Sequence variants of a minibinder against a polymer-forming cytoskeletal protein

The target is a polymer-forming cytoskeletal protein from Porphyromonadaceae: MAKEKETENIFNLLNEGLTLEGDLQTDKDIRINGTLKGNMTTNGKIIIGPVANITGQTKAPYIEIFGKLTGNIISEGSVILKSKSIIEGTIVTHTLIVEPGAQFNGECKMIDKKKAEPQPPQAPLKK

The starting binder has 64 residues: GKRYEENEILTVTDEDGEEHEVSLHIIREETDKGWRLTFKFKKPSFGAEVIKYANELKEKYKQQ

Predicted structure:
Amino acid sequence: MAKEKETENIFNLLNEGLTLEGDLQTDKDIRINGTLKGNMTTNGKIIIGPVANITGQTKAPYIEIFGKLTGNIISEGSVILKSKSIIEGTIVTHTLIVEPGAQFNGECKMIDKKKAEPQPPQAPLKK
Amino acid sequence: GKRYEENEILTVTDEDGEEHEVSLHIIREETDKGWRLTFKFKKPSFGAEVIKYANELKEKYKQQ
Repeated sequence: MAKEKETENIFNLLNEGLTLEGDLQTDKDIRINGTLKGNMTTNGKIIIGPVANITGQTKAPYIEIFGKLTGNIISEGSVILKSKSIIEGTIVTHTLIVEPGAQFNGECKMIDKKKAEPQPPQAPLKK
Repeated sequence: GKRYEENEILTVTDEDGEEHEVSLHIIREETDKGWRLTFKFKKPSFGAEVIKYANELKEKYKQQ
């Protein structure tokens, strides 16, 4: 039985042209294409779309940013800054991926999944 | 452009069958690109339901 139910069960989608002022807390994925003024937390994935504008704290194990975010980003896993993204503030994450063309103005602290206490940010030792 | 404000109570039924009330303050602003809707609320765990309602209300005003 093929049904078109996946959109209702997969994630929370804020459409462009909408602004939410308040905090979001869910176990499901979040997709933001509009504006959010507040904090959002999930155990799923957060995708911030190209026209989205976020102010506040964003916390999830996987965060992918195409649009604009001002505030704090906290991830025990990955933060991916896509081309043309604009981030102002602080990122605390295990993995940070910055695509060419992303603009990041602020501080990044890298965390170790084995330790509870974060250390000051260090540049990744590559090559 | 024109600006309207209203308060609504959104009733949400959780998975245990309990009903919760979420107070919404809704601001509707006319812009040169159409209506801009702002939803203010204070119950974070019901954010998904606020998003659903916001999308439905936006669709309603898109046809004005």

The site covers target residues N12 to Q25, a run of strands and loops, along with I32. The binder's third strand pairs with the target backbone at G17, T19 and E21, and the following loop reaches target D23 and Q25. The binder's helix lies across target L13, L14, L18, L20 and L24.

All structures and outcomes here are computed predictions, and none comes from an experiment. Each design is built on and compared with the template, meaning the best sequence so far.

1. P44Q replaces a binder loop proline that rests against target D23 and shares a backbone hydrogen bond with Q25. Predicted binding drops, and the model cannot place the binder reliably. Proline restricts the backbone, so it may hold this loop in a shape that suits the target. The starting sequence remains the template.

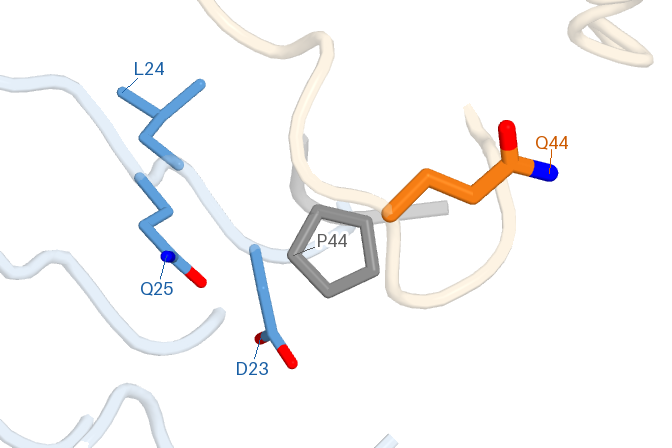
P44Q beside target D23, L24 and Q25, with the old side chain in gray, the new one in orange and target residues in blue. Dashes in these pictures mark polar contacts in a single prediction; the text counts only contacts that most of the models share.

2. R36L/T38K/N55E changes both strand and helix. Binder R36 grazes target G17 and T19, T38 contacts target T19 and E21, and N55 hydrogen bonds to target L13 and N15. The combination is predicted to be strongly detrimental, with no dependable bound structure. Glutamate lacks the amide that lets asparagine donate hydrogen bonds, which is one plausible cause, though the three effects cannot be separated.

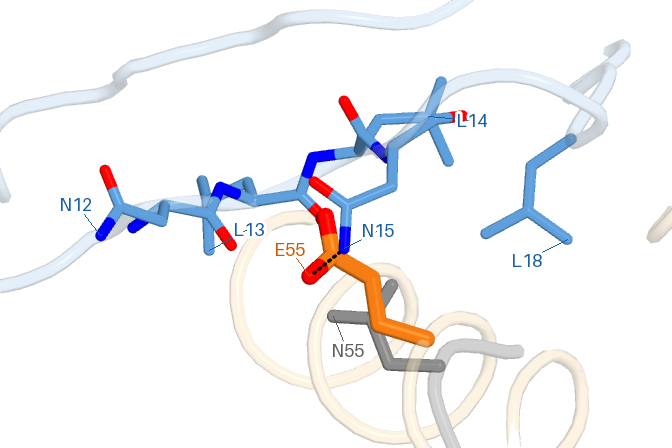
N55E with target N12 to N15 and L18.

3. F41N removes a binder loop ring that lies along target L20 to L24, at a position whose backbone pairs with E21. This sequence is expected to bind far more loosely, and its placement becomes uncertain. A small polar amide probably cannot replace the broad surface that phenylalanine lays over target G22 and the nearby leucines.

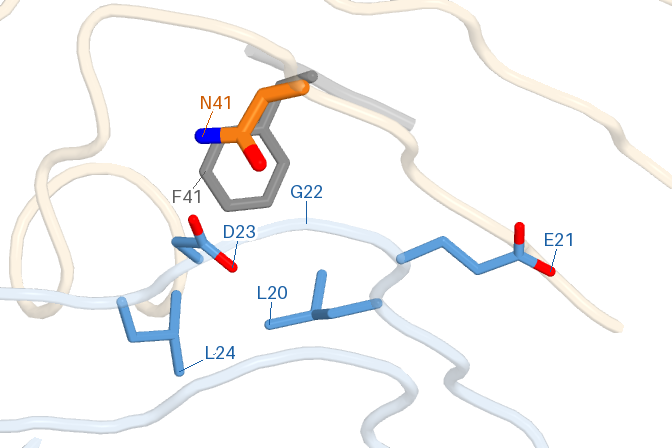
F41N with target residues L20 to L24.

4. T38L changes the binder strand residue that sits against target T19 and E21. Modelled binding drops. Leucine keeps both contacts and adds target L20, so the contacts alone do not explain the loss. Threonine's preference for strands, or its better match to two polar neighbors, may matter more. T38 stays.

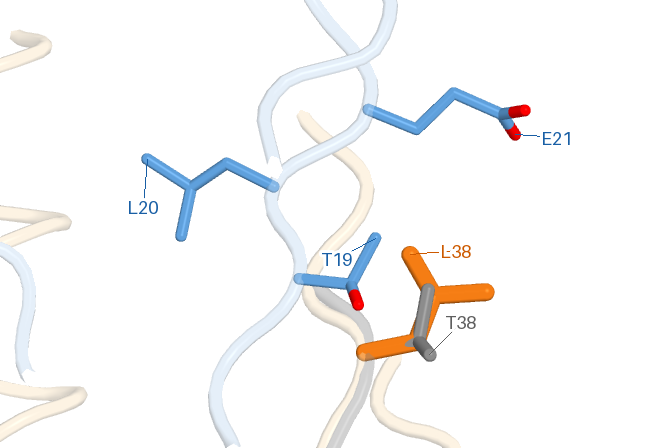
T38L across from target T19, L20 and E21.

5. L37F/F41Y alters both ends of the binder's paired segment. L37 touches target L18 and pairs with the backbone of G17 and T19, while F41 covers target L20 to L24. The pair is predicted to be beneficial and becomes the template. F37 keeps the same partners, and Y41 gives up the target L24 contact but gains a hydrogen bond to the D23 backbone. That bond is an attractive explanation, although neither mutation is tested alone.

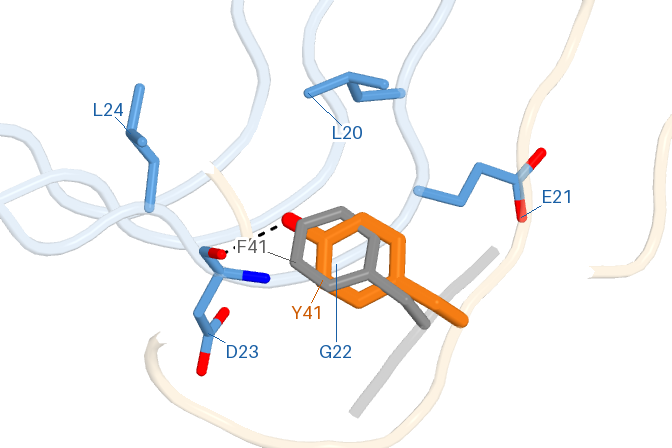
F41Y alongside target L20 to L24.

6. N55H replaces the binder helix asparagine that hydrogen bonds to target N15 and the backbone of L13. The sequence is predicted to bind more loosely and is not kept. Histidine bonds to the target N12 backbone instead and touches N12, L13 and L18, while binder I51 loses contact with target L24. The ring seems unable to reproduce the amide's geometry and may nudge the helix.

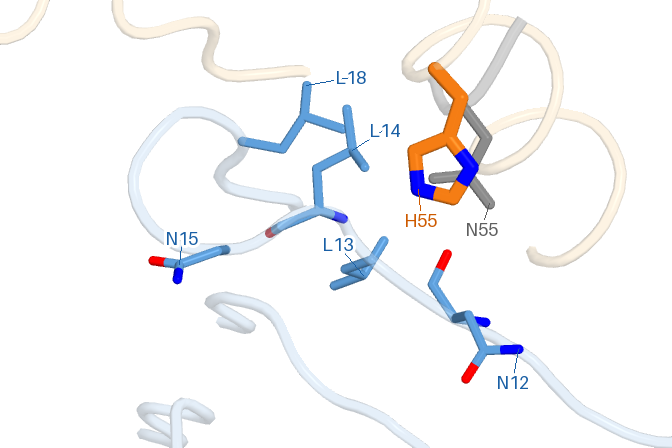
N55H among target N12 to N15 and L18.

7. K40Q/F46M/A48L changes three binder positions: K40 leans on target E21, F46 has no consistent target contact, and A48 only brushes target N12 and L24. Computed binding drops sharply, and no reliable complex emerges. Leucine may crowd the interface, or F46 may support the binder's own fold, but the contacts do not identify a cause.

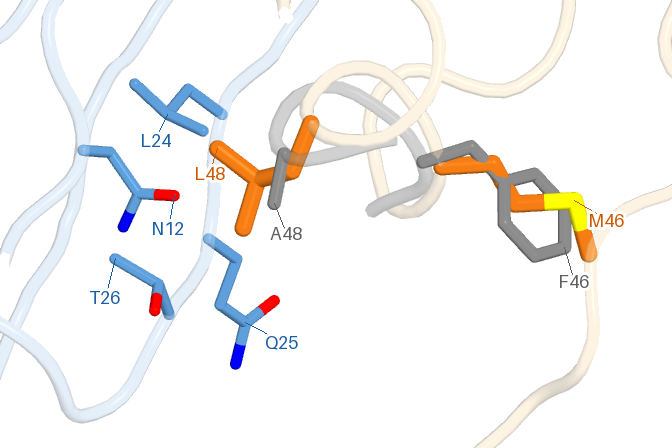
A48L and F46M overlaid on the template's pose, near target N12, L24, Q25 and T26.

8. A54T enlarges a binder helix residue whose methyl group meets target L18. The mutation is predicted to be highly detrimental, leaving the binding arrangement unresolved. The space beside L18 is probably too tight for a branched side chain, and threonine also suits a helix less well than alanine.

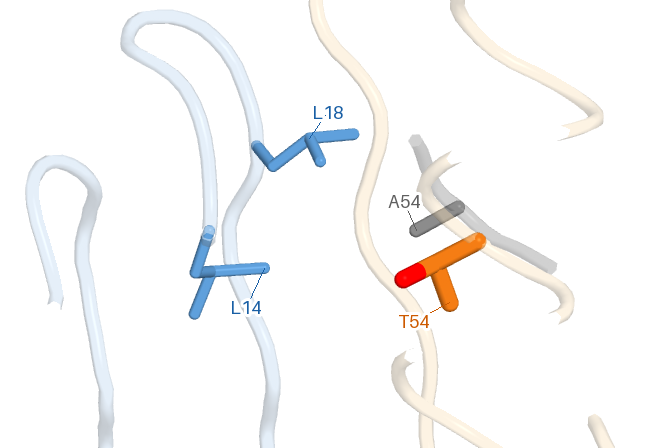
A54T next to target L14 and L18.

9. Y41R/A48V replaces the binder tyrosine that covers target L20 to D23, plus the alanine lightly touching target N12 and L24. This sequence is expected to bind much more loosely, and the model finds no convincing placement. Flexible, charged arginine is probably a poor substitute for the ring, though valine could also contribute.

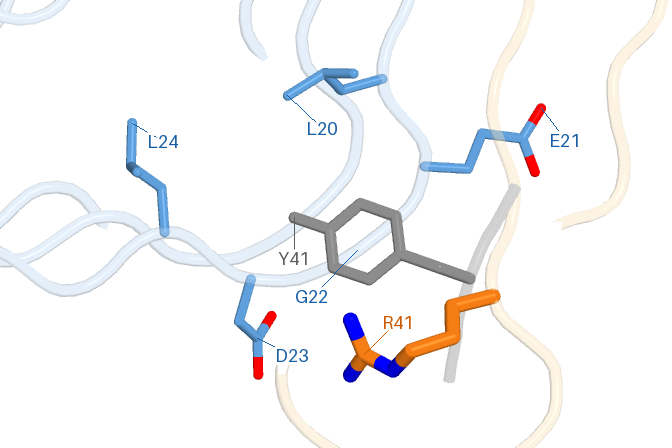
Y41R superimposed on the template's pose, with target L20 to L24.

10. Y41H puts a smaller ring in place of the binder tyrosine, which lies over target G22 and hydrogen bonds to the D23 backbone. Predicted binding falls steeply, with no trustworthy complex to inspect. Aromatic character alone seems insufficient: histidine is shorter and more polar than phenylalanine or tyrosine and probably covers this patch poorly.

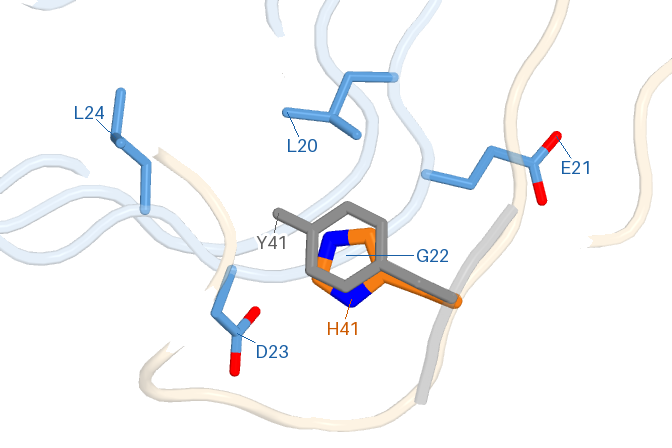
Y41H facing target L20 to L24.

11. F37Y adds a hydroxyl to the binder ring that contacts target L18. For predicted binding, the mutation is about neutral, and the template keeps F37. The strand pairing and this residue's L18 contact persist. Elsewhere, binder K58 gains a hydrogen bond to the target E16 backbone while A54 loses touch with target L18. These shifts may offset each other, and the hydroxyl itself finds no target partner.

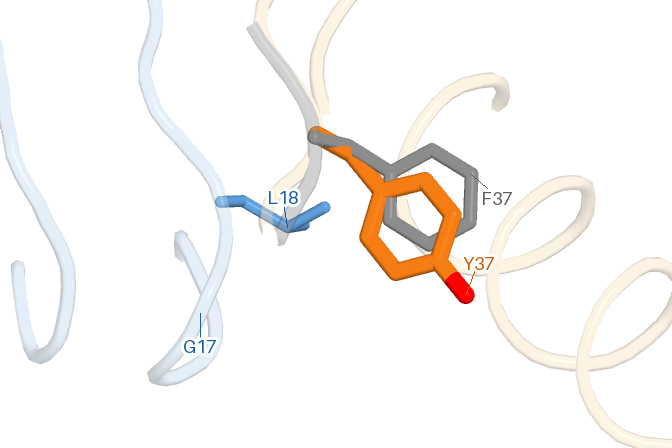
F37Y near target G17 and L18.

12. F37L/F39N/A54K changes binder F37 and A54, both against target L18, and F39, which contacts target L20 and pairs with the backbone of T19 and E21. The sequence is modelled as binding far more loosely, without a well-defined complex. Leucine already fits position 37 in the starting design, so the likelier causes are the polar asparagine and the long, charged lysine facing target leucines.

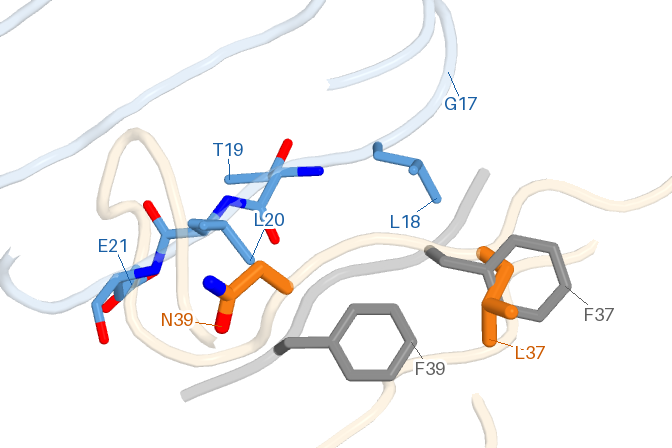
F37L and F39N laid onto the template's pose, with target G17 to E21.

13. R36N/F37L/I51M involves binder R36, which skims target G17, F37, which meets target L18, and I51, which sits among target L13, L14, L20 and L24. Predicted binding rises, and this design becomes the template. N36 and L37 keep their predecessors' contacts, while M51 retains the leucines and also reaches target N12. Flexible methionine may fit this hydrophobic surface better, but the gain belongs to the three mutations together.

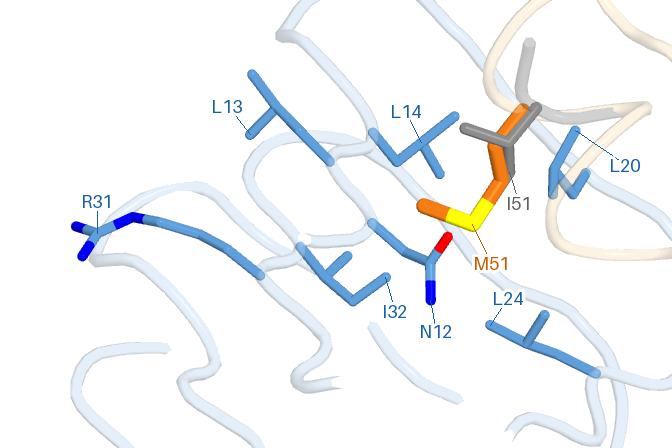
I51M with target N12, L13, L14, L20, L24, R31 and I32.

14. F39I/K40N changes neighbors on the binder strand, with F39 against target L20 and K40 against target E21. The pair is predicted to be strongly detrimental. I39 keeps the backbone pairing but loses the L20 contact, while N40 still touches E21 and adds a hydrogen bond to it. The lost hydrophobic contact plausibly outweighs a polar bond that must compete with water, though neither change is isolated.

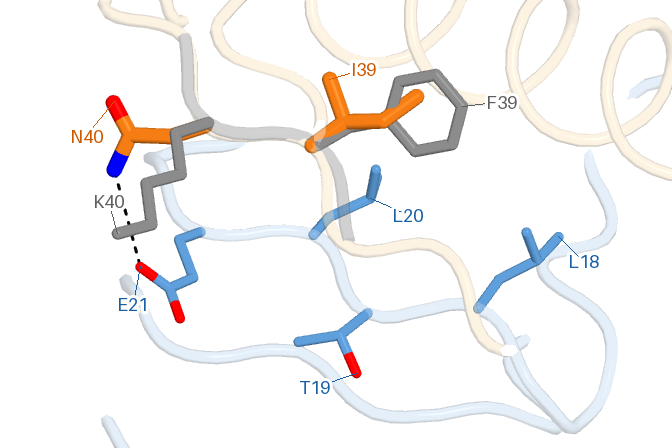
F39I and K40N opposite target L18 to E21.

15. A54L places a larger hydrophobic side chain where the binder alanine touches target L18. This sequence is expected to bind much more loosely, and its position on the target is uncertain. Leucine is both nonpolar and comfortable in helices, so excess size is the simplest explanation that also covers the threonine and lysine designs.

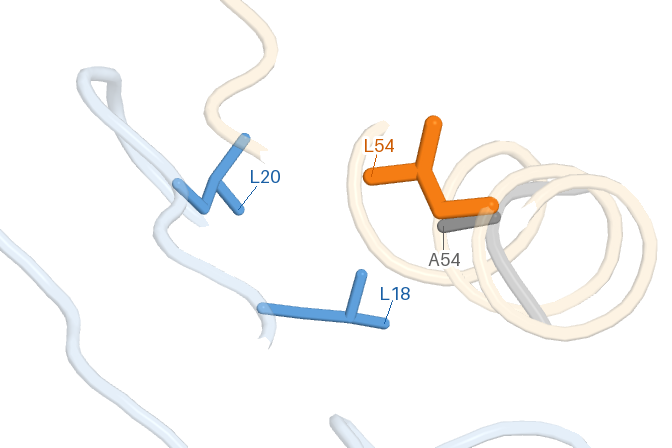
A54L beside target L18 and L20.

16. Y41E/N55S replaces the binder ring over target L20 to D23 and the amide that hydrogen bonds to target L13 and N15. Computed binding drops a long way, with no credible bound arrangement. Glutamate would bring negative charge near target E21 and D23, and serine may be too short to make asparagine's bonds. Either could account for the loss.

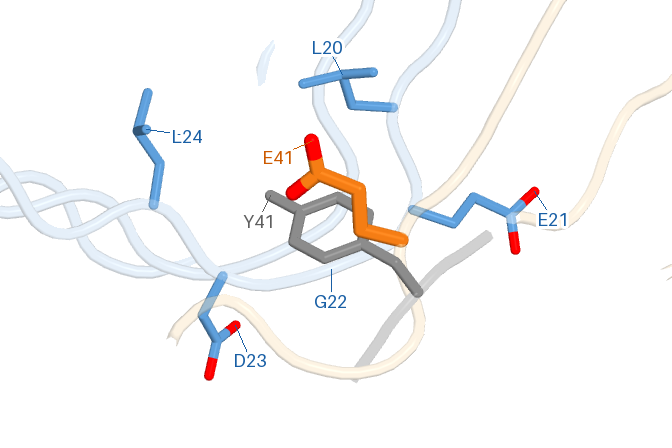
Y41E placed on the template's pose, alongside target L20 to L24.

17. Y41F/V50M/K58M changes binder Y41, which hydrogen bonds to the target D23 backbone, V50, which has marginal contact with target L20, and K58, which rests on target L18. The set is predicted to be very detrimental, and the model cannot settle on a complex. Phenylalanine supports an interface in the starting design, so losing the hydroxyl seems an incomplete explanation. One or both methionines may disturb how the helix sits.

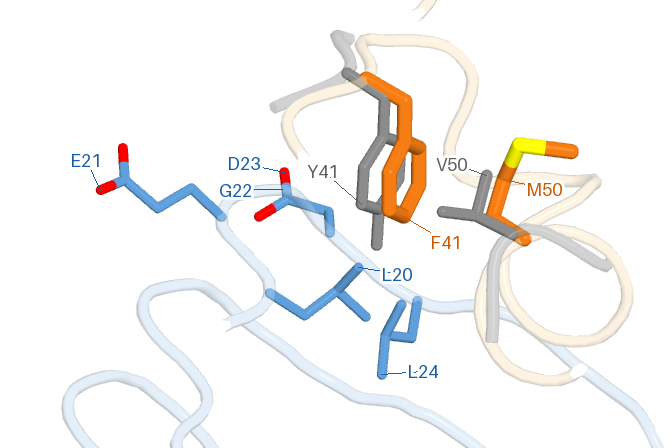
Y41F and V50M with target L20 to L24.

18. K58Q swaps the binder helix lysine lying against target L18 for a neutral amide. The sequence is predicted to bind more tightly and becomes the template. Glutamine keeps the L18 contact and adds hydrogen bonds to target N15 and the E16 backbone. Its amide probably sits at a good distance to engage this loop while the rest of the side chain covers the leucine.

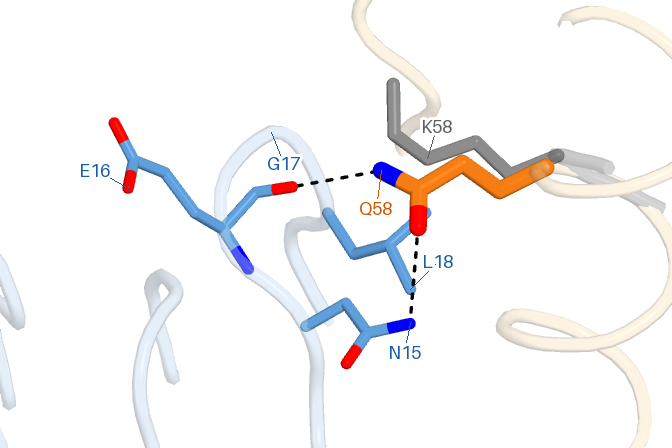
K58Q with target N15, E16, G17 and L18.

The best design overall is design 18, which carries R36N/F41Y/I51M/K58Q relative to the start. Its interface is modelled with confidence, and its predicted binding is far better than that of the starting binder.

Its sequence is: GKRYEENEILTVTDEDGEEHEVSLHIIREETDKGWNLTFKYKKPSFGAEVMKYANELQEKYKQQ

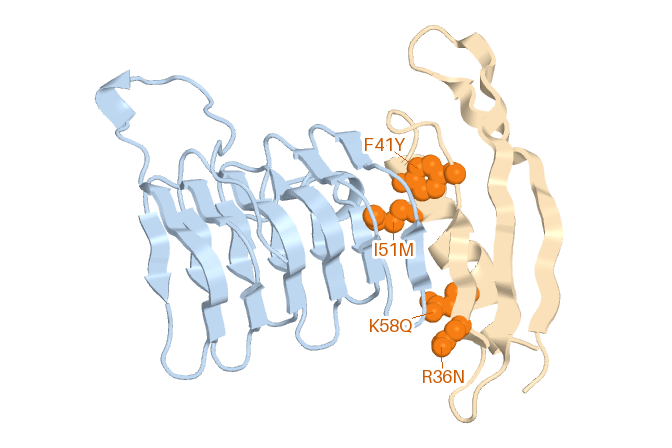
The whole final complex, with the target in pale blue, the binder in pale orange and side chains that differ from the start as orange spheres.

Against this target, the predictions favor a strand that pairs with the backbone from G17 to E21, backed by a helix that covers the target's leucines. On the binder strand, position 37 accepts leucine, phenylalanine or tyrosine against target L18. Threonine does better than leucine at 38, and phenylalanine appears preferred at 39 against target L20, although its replacements come only in combinations. In the binder loop, position 41 favors a large aromatic ring, with tyrosine also able to bond to the target D23 backbone, and proline does better than glutamine at 44.

On the binder helix, the predictions favor a hydrophobic residue at 51 (methionine in the best design), a small alanine at 54, and the amides N55 and Q58 for hydrogen bonds to target L13, N15 and E16. They argue against added bulk at 54, small polar or charged residues at 41, and giving up F39 or N55. Extra contacts alone are a poor guide here, since T38L and N55H both reach new target residues and are still predicted to bind less well.